# Fitting a helical minibinder to a Listeria glycosyltransferase

A surface rich in leucine, isoleucine and valine poses a problem of shape. Such side chains offer no hydrogen bonds to guide a partner, which must fit them closely while also accommodating the polar groups around them. The site considered here is such a surface, on a glycosyltransferase family 4 protein from Listeria aquatica, and the binder is a 75-residue helical miniprotein. Every structure and every judgment of binding below is computed, not measured.

Target sequence: MFILCVVSKKKVVQLRLIGPIDEGLKKTLQNYSITHGIDQQIQFLGRLGYREIWEELRQTDLGLCLLHPVPNYVESLPTKFFEYMAAGVPIVASNFPLWEEFFAINHVGLTCSPYQIEQLAGELAEIIETDDLLKFWANEGRRRFLEDYCWEQEEAKLIAFYKEVSVK

Starting binder: SKNNKPLFELVAKLLAFPFLDEMSEEDRAALFDFLEENGIDGFEYAEWYEEKGEFSASEWKEAVEQYLKEKEAAQ

The predicted pose of the binder on its target:
Amino acid sequence: MFILCVVSKKKVVQLRLIGPIDEGLKKTLQNYSITHGIDQQIQFLGRLGYREIWEELRQTDLGLCLLHPVPNYVESLPTKFFEYMAAGVPIVASNFPLWEEFFAINHVGLTCSPYQIEQLAGELAEIIETDDLLKFWANEGRRRFLEDYCWEQEEAKLIAFYKEVSVK
Amino acid sequence: SKNNKPLFELVAKLLAFPFLDEMSEEDRAALFDFLEENGIDGFEYAEWYEEKGEFSASEWKEAVEQYLKEKEAAQ
């Protein structure tokens, strides 16, 4: 599984792929991109450190988490959602029931069927050009992260525990 | 200056390989080696595989052999 980040620059979309990727799959993608004249719009960044991933996210206009349903994906929320939210990156993700509920509550983007390929491509092309909606989801994602999901809430619990133990 | 729709068609076609998530890294590497060695386009194979719907991820060797038989029969 690899991380997909989309960066929009003046209506030209760049696809940035972060993480390890099967060499055969990479070759297939590169050949397709050359054949269709989009090879300059795809970047394979390989494995990046946390700081480098964060810098890429800060420049990203739309983050993708498009997966087919397998048991371990559909039963949990991916950590990528929280990374996207913290960076103010709107999300397009698979329409798994748990993920749909998360999006309905937090207003962080769209869920789409991973099985309707032509429809999915059309929706992505439309949404990347909707600046007001992308800004709304970005702002909501960052707000929701800071209010409800931020590590500071977990840190506060740890600090309170330490204070409790020390008073003894 | 660039048409973004073909880029998102590529993104959508990445989902044509869902069976890869159920394969081991060794089997995925062997599959792609086989596709390359036989001059098989990865997206053409993936679209055929999904349309067939007859093979599990563990049956990938049987699937590629069937694909080759069908491509040869169509010549």
């Amino acid at each position: 599984m690899f991380i997909l980040c989309v960066v929009s620059k003046k209506k030209v979309v760049q696809l940035r792929l972060i993480g390890p990727i099967d060499e055969g799959l990479k070759k297939t993608l590169q050949n397709y991109s050359i054949t269709h004249g989009i090879d300059q719009q795809i970047q394979f960044l390989g494995r990046l450190g946390y700081r480098e991933i964060w810098e890429e996210l800060r420049q990203t206009d739309l983050g993708l988490c498009l997966l087919h349903p397998v048991p371990n994906y559909v039963e949990s929320l991916p950590t990528k959602f929280f990374e996207y939210m913290a960076a103010g990156v709107p999300i397009v993700a698979s329409n798994f029931p748990l993920w749909e509920e998360f999006f309905a509550i937090n207003h962080v983007g769209l869920t789409c069927s991973p099985y309707q390929i032509e429809q999915l491509a059309g929706e992505l092309a439309e949404i990347i050009e909707t600046d007001d909606l992308l800004k709304f989801w970005a702002n909501e994602g960052r707000r929701r992260f800071l209010e409800d999901y931020c590590w500071e809430q977990e840190e506060a619990k740890l600090i309170a525990f330490y204070k409790e133990v020390s008073v003894k | 200056s660039k048409n973004n729709k073909p880029l998102f068609e590529l993104v959508a076609k990445l989902l044509a390989f869902p069976f890869l998530d159920e394969m081991s890294e060794e089997d995925r590497a062997a599959l792609f080696d086989f596709l390359e060695e036989n001059g098989i386009d990865g997206f053409e194979y993936a679209e055929w595989y999904e349309e067939k719907g007859e093979f599990s991820a563990s049956e990938w060797k049987e699937a590629v052999e069937q694909y080759l038989k069908e491509k040869e029969a169509a010549q």

At the start, the binder's first helix lies across the target's nonpolar residues, its second forms salt bridges with target Asp22 and Lys27, and its third rests Phe43 against target Thr28 and Tyr32. Each step makes substitutions in the parent, the best design up to that point, and is judged against it.

## Step 1: K5W+F8I

Binder Lys5 grazes target Ala125, while Phe8 sits among target Val13, Ala121, Leu124, Ala125 and Ile128. With tryptophan and isoleucine in their places, predicted affinity decreases, and the parent stays. Trp5 covers both alanines, but Ile8 no longer reaches Val13 or Ile128. The shorter side chain probably underfills the pocket, though either substitution could be responsible.

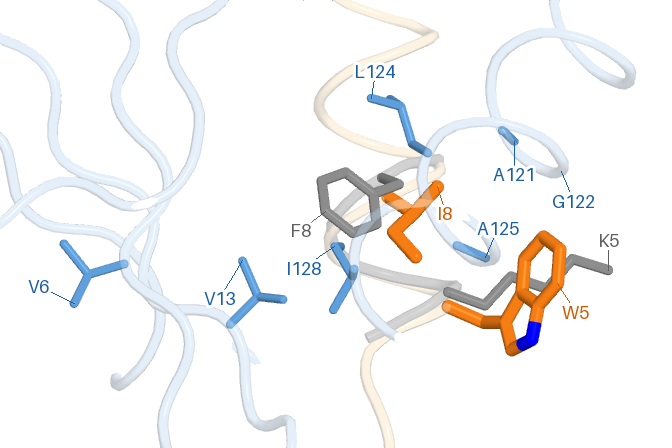
K5W+F8I near target Val13, Ala121, Ala125 and Ile128, with old side chains gray, new ones orange and target residues blue. Dashes in these pictures mark polar contacts in a single prediction; the description keeps to bonds found in a majority of the models.

## Step 2: N4G+K13R

Binder Asn4 touches target Val13 and hydrogen-bonds to Gln41; binder Lys13 lies against target Tyr32. The change to glycine and arginine is predicted to improve binding, and this design becomes the parent. Gly4 gives up the hydrogen bond, while Arg13 spans target Tyr32 and Ile117. Binder Val11 and Ala12 also gain target Leu64 and Leu120, respectively. The helix may be seating more closely, but neither substitution can be credited alone.

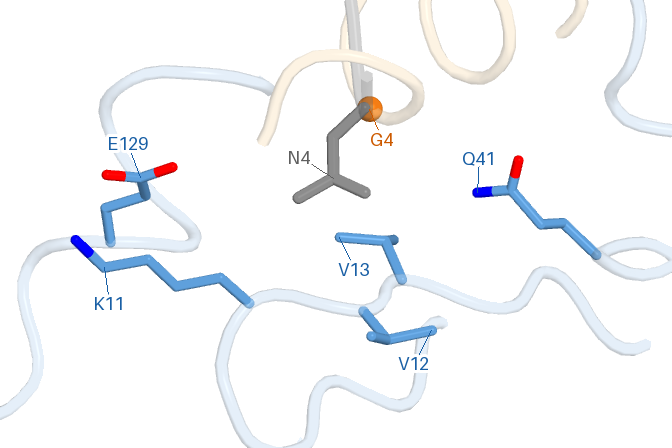
N4G beside target Val13 and Gln41.

## Step 3: E9D

Binder Glu9 packs against target Ala121. Shortening it to aspartate is strongly disfavored by the calculation and is not kept. Asp9 only brushes target Ala121 and Tyr32, while binder Phe8 loses target Val6 and binder Leu14 loses target Phe2 and Leu4. Since the charge is unchanged, glutamate's extra methylene and greater helix propensity are the likely assets.

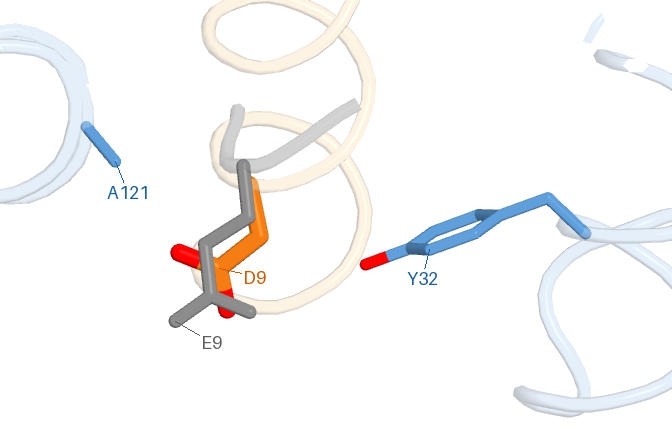
E9D with target Tyr32 and Ala121.

## Step 4: E50N

Binder Glu50, in the third helix, makes only glancing contact with target His68. With asparagine here, predicted affinity increases, and the substitution is carried forward. Asn50 has no stable contact with the target, and binder Leu7 loses target Ile38, so the contacts do not explain the gain.

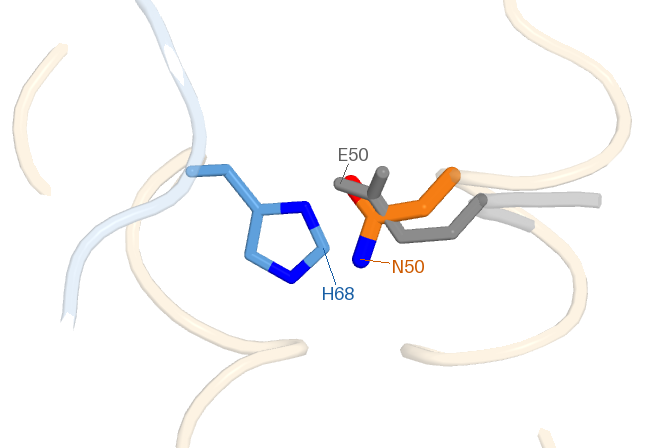
E50N and target His68.

## Step 5: L10Y+L14Y

Binder Leu10 nestles among target Leu29, Tyr32, Ile38 and Ile42, and binder Leu14 meets target Phe2, Leu4 and Leu29. The double tyrosine variant is much less likely to bind, by the model, and is set aside. Tyr10 adds target Leu15 and Ser33, but Tyr14 trades Phe2 and Leu4 for Leu25, and binder Ala12 and Leu15 lose packing as well. Rigid rings tipped with hydroxyls may be too large or too polar for these recesses.

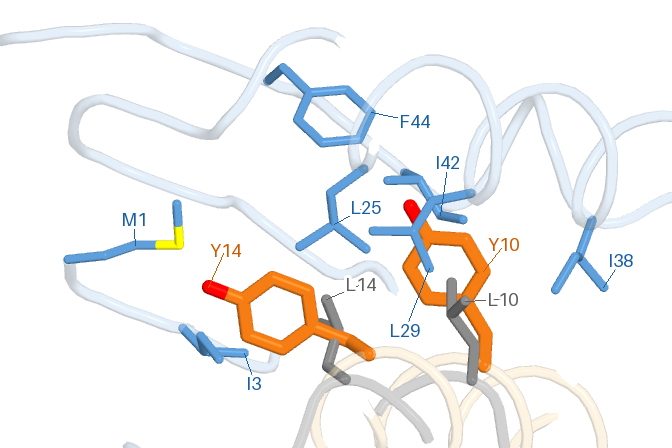
L10Y+L14Y among target Leu25, Leu29, Ile38 and Ile42.

## Step 6: E36D

Binder Glu36, in the second helix, forms a salt bridge with target Lys27. Aspartate is predicted to impair binding, so glutamate remains. Asp36 preserves the bridge, leaving no obvious defect in the contacts. Poorer geometry or a less stable helix could account for the cost.

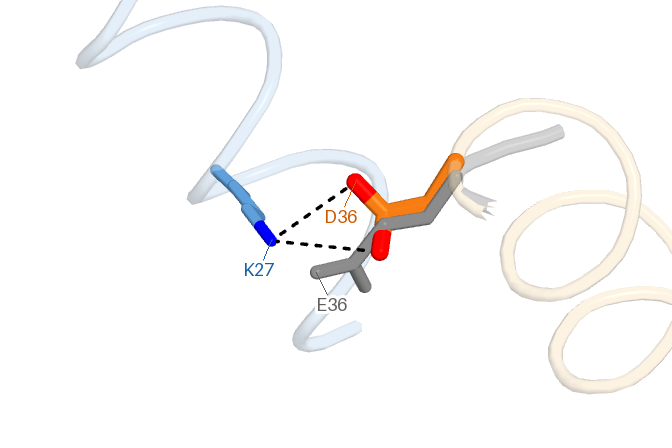
E36D opposite target Lys27.

## Step 7: F8K+E59Q

Binder Phe8 fills a pocket that in this parent runs from target Val6 and Val13 to Ile128, whereas Glu59, in a binder loop, has no steady partner. With lysine and glutamine substituted, predicted affinity decreases sharply, and the pair is dropped. Lys8 retains only target Ala125, and Gln59 still makes no lasting contact. The likely cause is the exchange of a buried ring for a charge that prefers water.

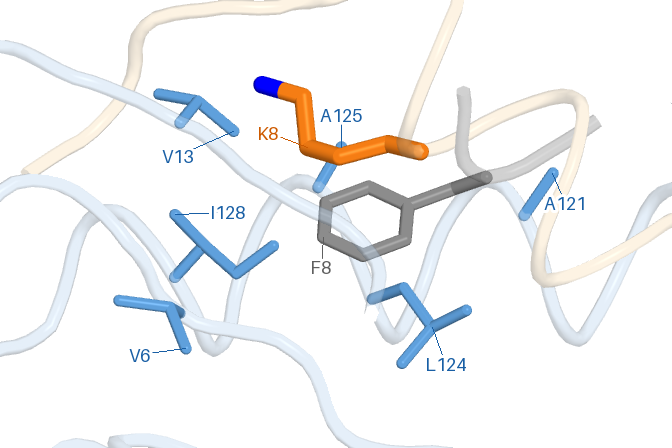
F8K at the pocket of target Val6, Val13, Leu124, Ala125 and Ile128.

## Step 8: R13I+L20W

Binder Arg13 lies on target Tyr32 and Ile117, and binder Leu20 skims target Asp22 and Leu25. Isoleucine and tryptophan together are heavily disfavored by the calculation, leaving the parent in place. The model cannot position this variant with confidence, so its contacts are unknown. Lost reach at position 13 and added bulk at position 20 are both plausible causes.

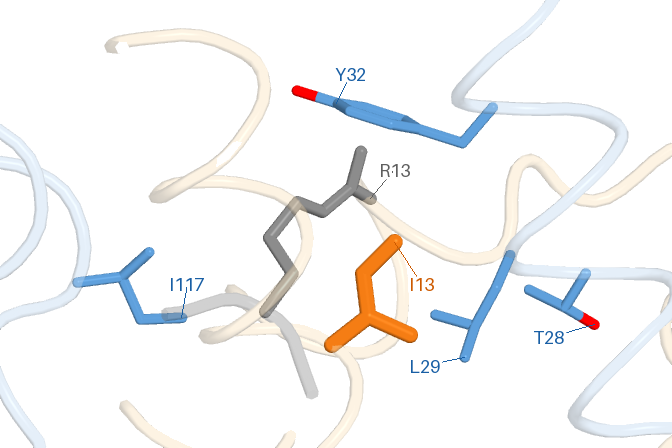
R13I near target Tyr32 and Ile117.

## Step 9: F43L

Binder Phe43 covers target Thr28, Leu29 and Tyr32. Leucine makes the design less likely to bind, by the model, and is not adopted. Leu43 misses Leu29, and binder Leu10 loses target Ile38 and Ile42. The ring appears both to cover this target helix and to support the packing nearby.

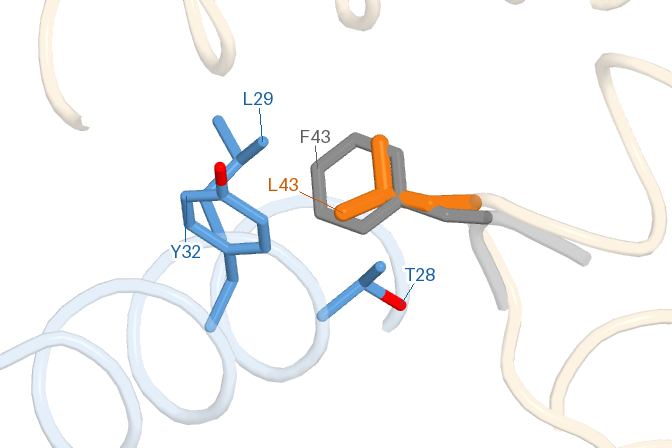
F43L against target Thr28, Leu29 and Tyr32.

## Step 10: L7M

Binder Leu7 contacts target Val13, Gln14, Leu15, Gln41 and Ile42. Methionine is predicted to impair binding, and the parent is retained. Met7 exchanges Gln14 for Ile38, while binder Leu10 loses that same Ile38 and binder Arg13 loses target Ile117. The longer, more flexible chain may unsettle its neighbors.

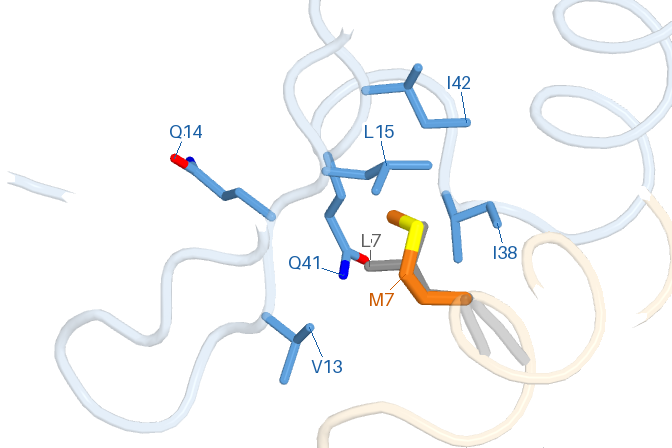
L7M among target Val13, Gln14, Leu15, Ile38 and Ile42.

## Step 11: L10M

Binder Leu10, packed on target Leu29, Tyr32, Ile38 and Ile42, becomes methionine. Predicted affinity decreases steeply, and leucine stays. Met10 touches the same residues, and binder Leu7 loses target Ile42, which hardly explains so large an effect. Together with step 5, the result suggests a preference for leucine's compact, branched shape.

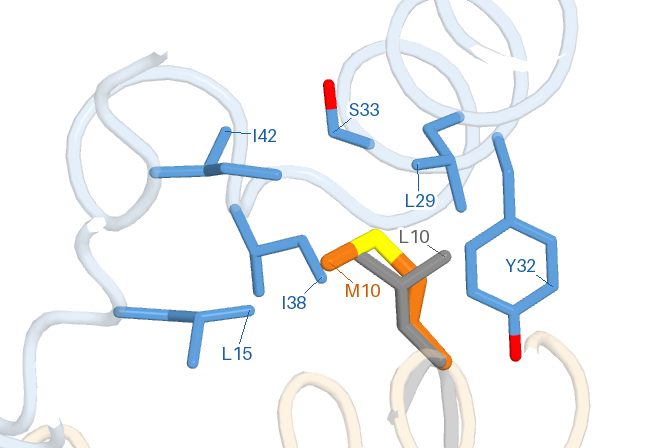
L10M with target Leu29, Tyr32, Ile38 and Ile42.

## Step 12: G4A+R28E

Binder Gly4 lightly touches target Val13, and binder Arg28 forms a salt bridge with target Asp22. The calculation disfavors alanine and glutamate here, so neither is kept. Ala4 packs on Val13 and new hydrogen bonds form elsewhere, but Glu28 brings a negative charge close to Asp22. Repulsion is the likeliest explanation, although binder Phe8 and Leu10 also lose some packing and the alanine may contribute.

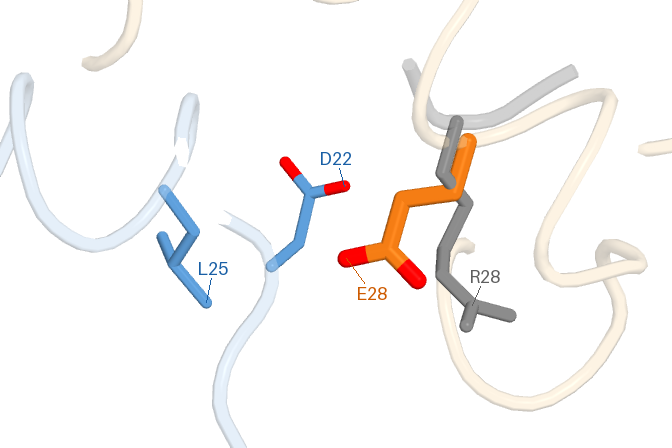
R28E beside target Asp22 and Leu25.

## Step 13: F8K+F43V

Binder Phe8, in the pocket around target Leu124, becomes lysine, and Phe43, on target Thr28, Leu29 and Tyr32, becomes valine. The combination is predicted to impair binding severely and is discarded. The binder shifts on the target, with Lys8 touching only Ala121 and Val43 only Tyr32. Losing both rings probably removes much of its anchorage, consistent with steps 7 and 9.

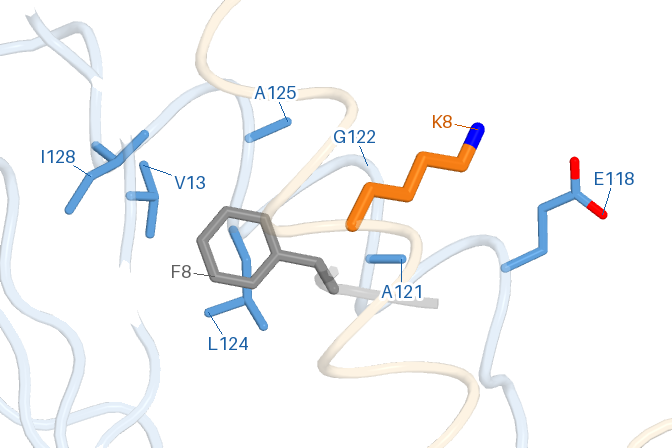
F8K near target Val13, Ala121, Leu124 and Ile128.

## Step 14: R13F

Binder Arg13, spanning target Tyr32 and Ile117, is replaced by phenylalanine. By the model, the variant is far less likely to bind, and arginine remains. Phe13 leaves Tyr32 and only skims Ile117, the binder moves, and its Arg28 no longer packs on target Asp22. As step 8 also hints, this position seems to need a long, flexible chain with a polar tip.

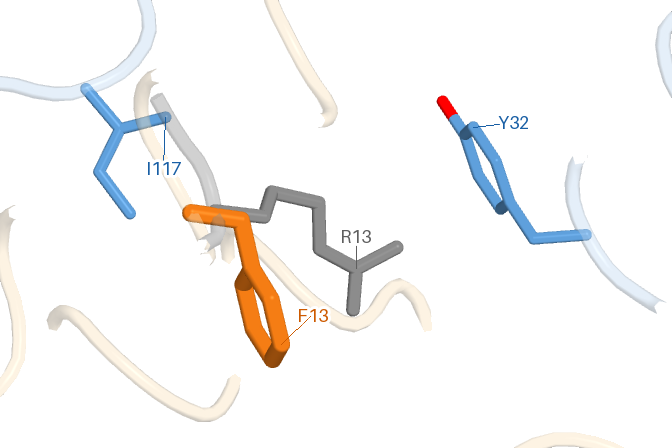
R13F with target Tyr32 and Ile117.

## Step 15: P18S

Binder Pro18, in the first helix, has no consistent target contact in this parent. Serine is favored by the calculation, and the variant becomes the parent. Ser18 packs on target His68 and hydrogen-bonds to its backbone. Binder Phe17, Asp21 and Glu22 gain target Thr28, Tyr73 and Val70, respectively. Serine supplies a hydroxyl and restores the backbone NH that proline lacks, which may let this stretch of helix settle against the target loop.

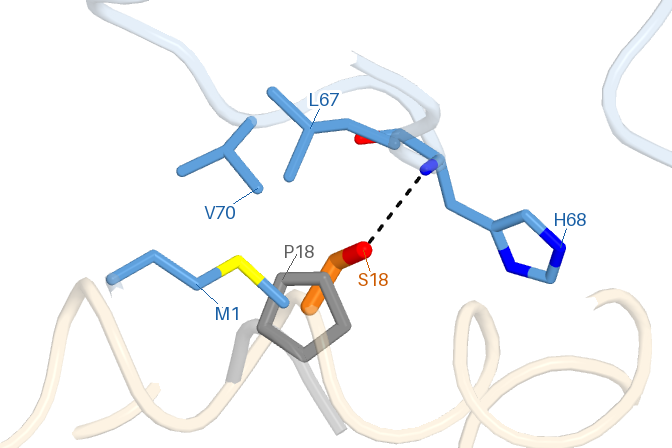
P18S beside target Leu67, His68 and Val70.

## Step 16: E9A+R28K

Binder Glu9 rests on target Ala121, and binder Arg28 pairs with target Asp22. With alanine and lysine, predicted affinity decreases greatly, and the parent stands. No reliable binding geometry emerges. Lysine keeps the positive charge, so step 3 casts suspicion on shortening Glu9, but the two effects are not separated.

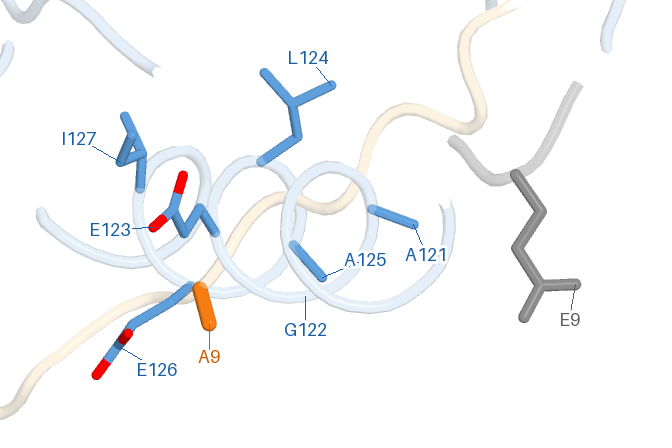
E9A near target Ala121 and Ala125, with the variant laid onto the parent's pose.

## The resulting design

The best design comes from step 15 and carries N4G+K13R+P18S+E50N. Its predicted affinity is far higher than that of the starting binder, and its interface is modelled with confidence.

Final binder: SKNGKPLFELVARLLAFSFLDEMSEEDRAALFDFLEENGIDGFEYAEWYNEKGEFSASEWKEAVEQYLKEKEAAQ

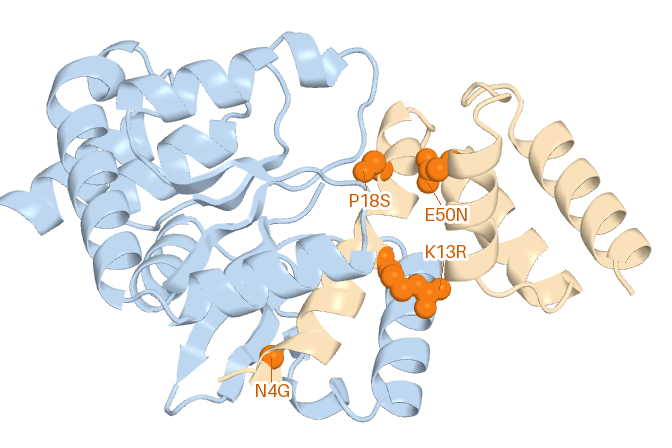
The final complex, with the target pale blue, the binder pale orange and side chains that differ from the start as orange spheres.

## What this target wants from a binder

The predictions favor a helix whose nonpolar face matches the site in shape. They support leucine at binder positions 7 and 10, against the target's Val13–Leu15 strand and its Tyr32 and Ile38, and phenylalanine at position 43, over target Thr28, Leu29 and Tyr32. Paired substitutions also point to phenylalanine at position 8, in the pocket by target Leu124, and leucine at position 14. Binder Val11, Ala12 and Leu15 complete this face but were never varied.

Around the core, the calculation favors long polar side chains on the binder: Glu9 on target Ala121, Arg13 across target Tyr32 and Ile117, Glu36 opposite target Lys27 and probably Arg28 opposite target Asp22. It also prefers serine to proline at position 18, beside the target's His68 backbone, and asparagine at position 50 for reasons that remain unclear. Gly4 is supported only in company with Arg13.

The changes to avoid, by these predictions, are methionine at position 7 or 10, tyrosines at 10 and 14 together, a charge in the Phe8 pocket, smaller residues in place of the anchoring rings, shortened glutamates at 9 and 36, a hydrophobic residue at 13 and an acid facing target Asp22.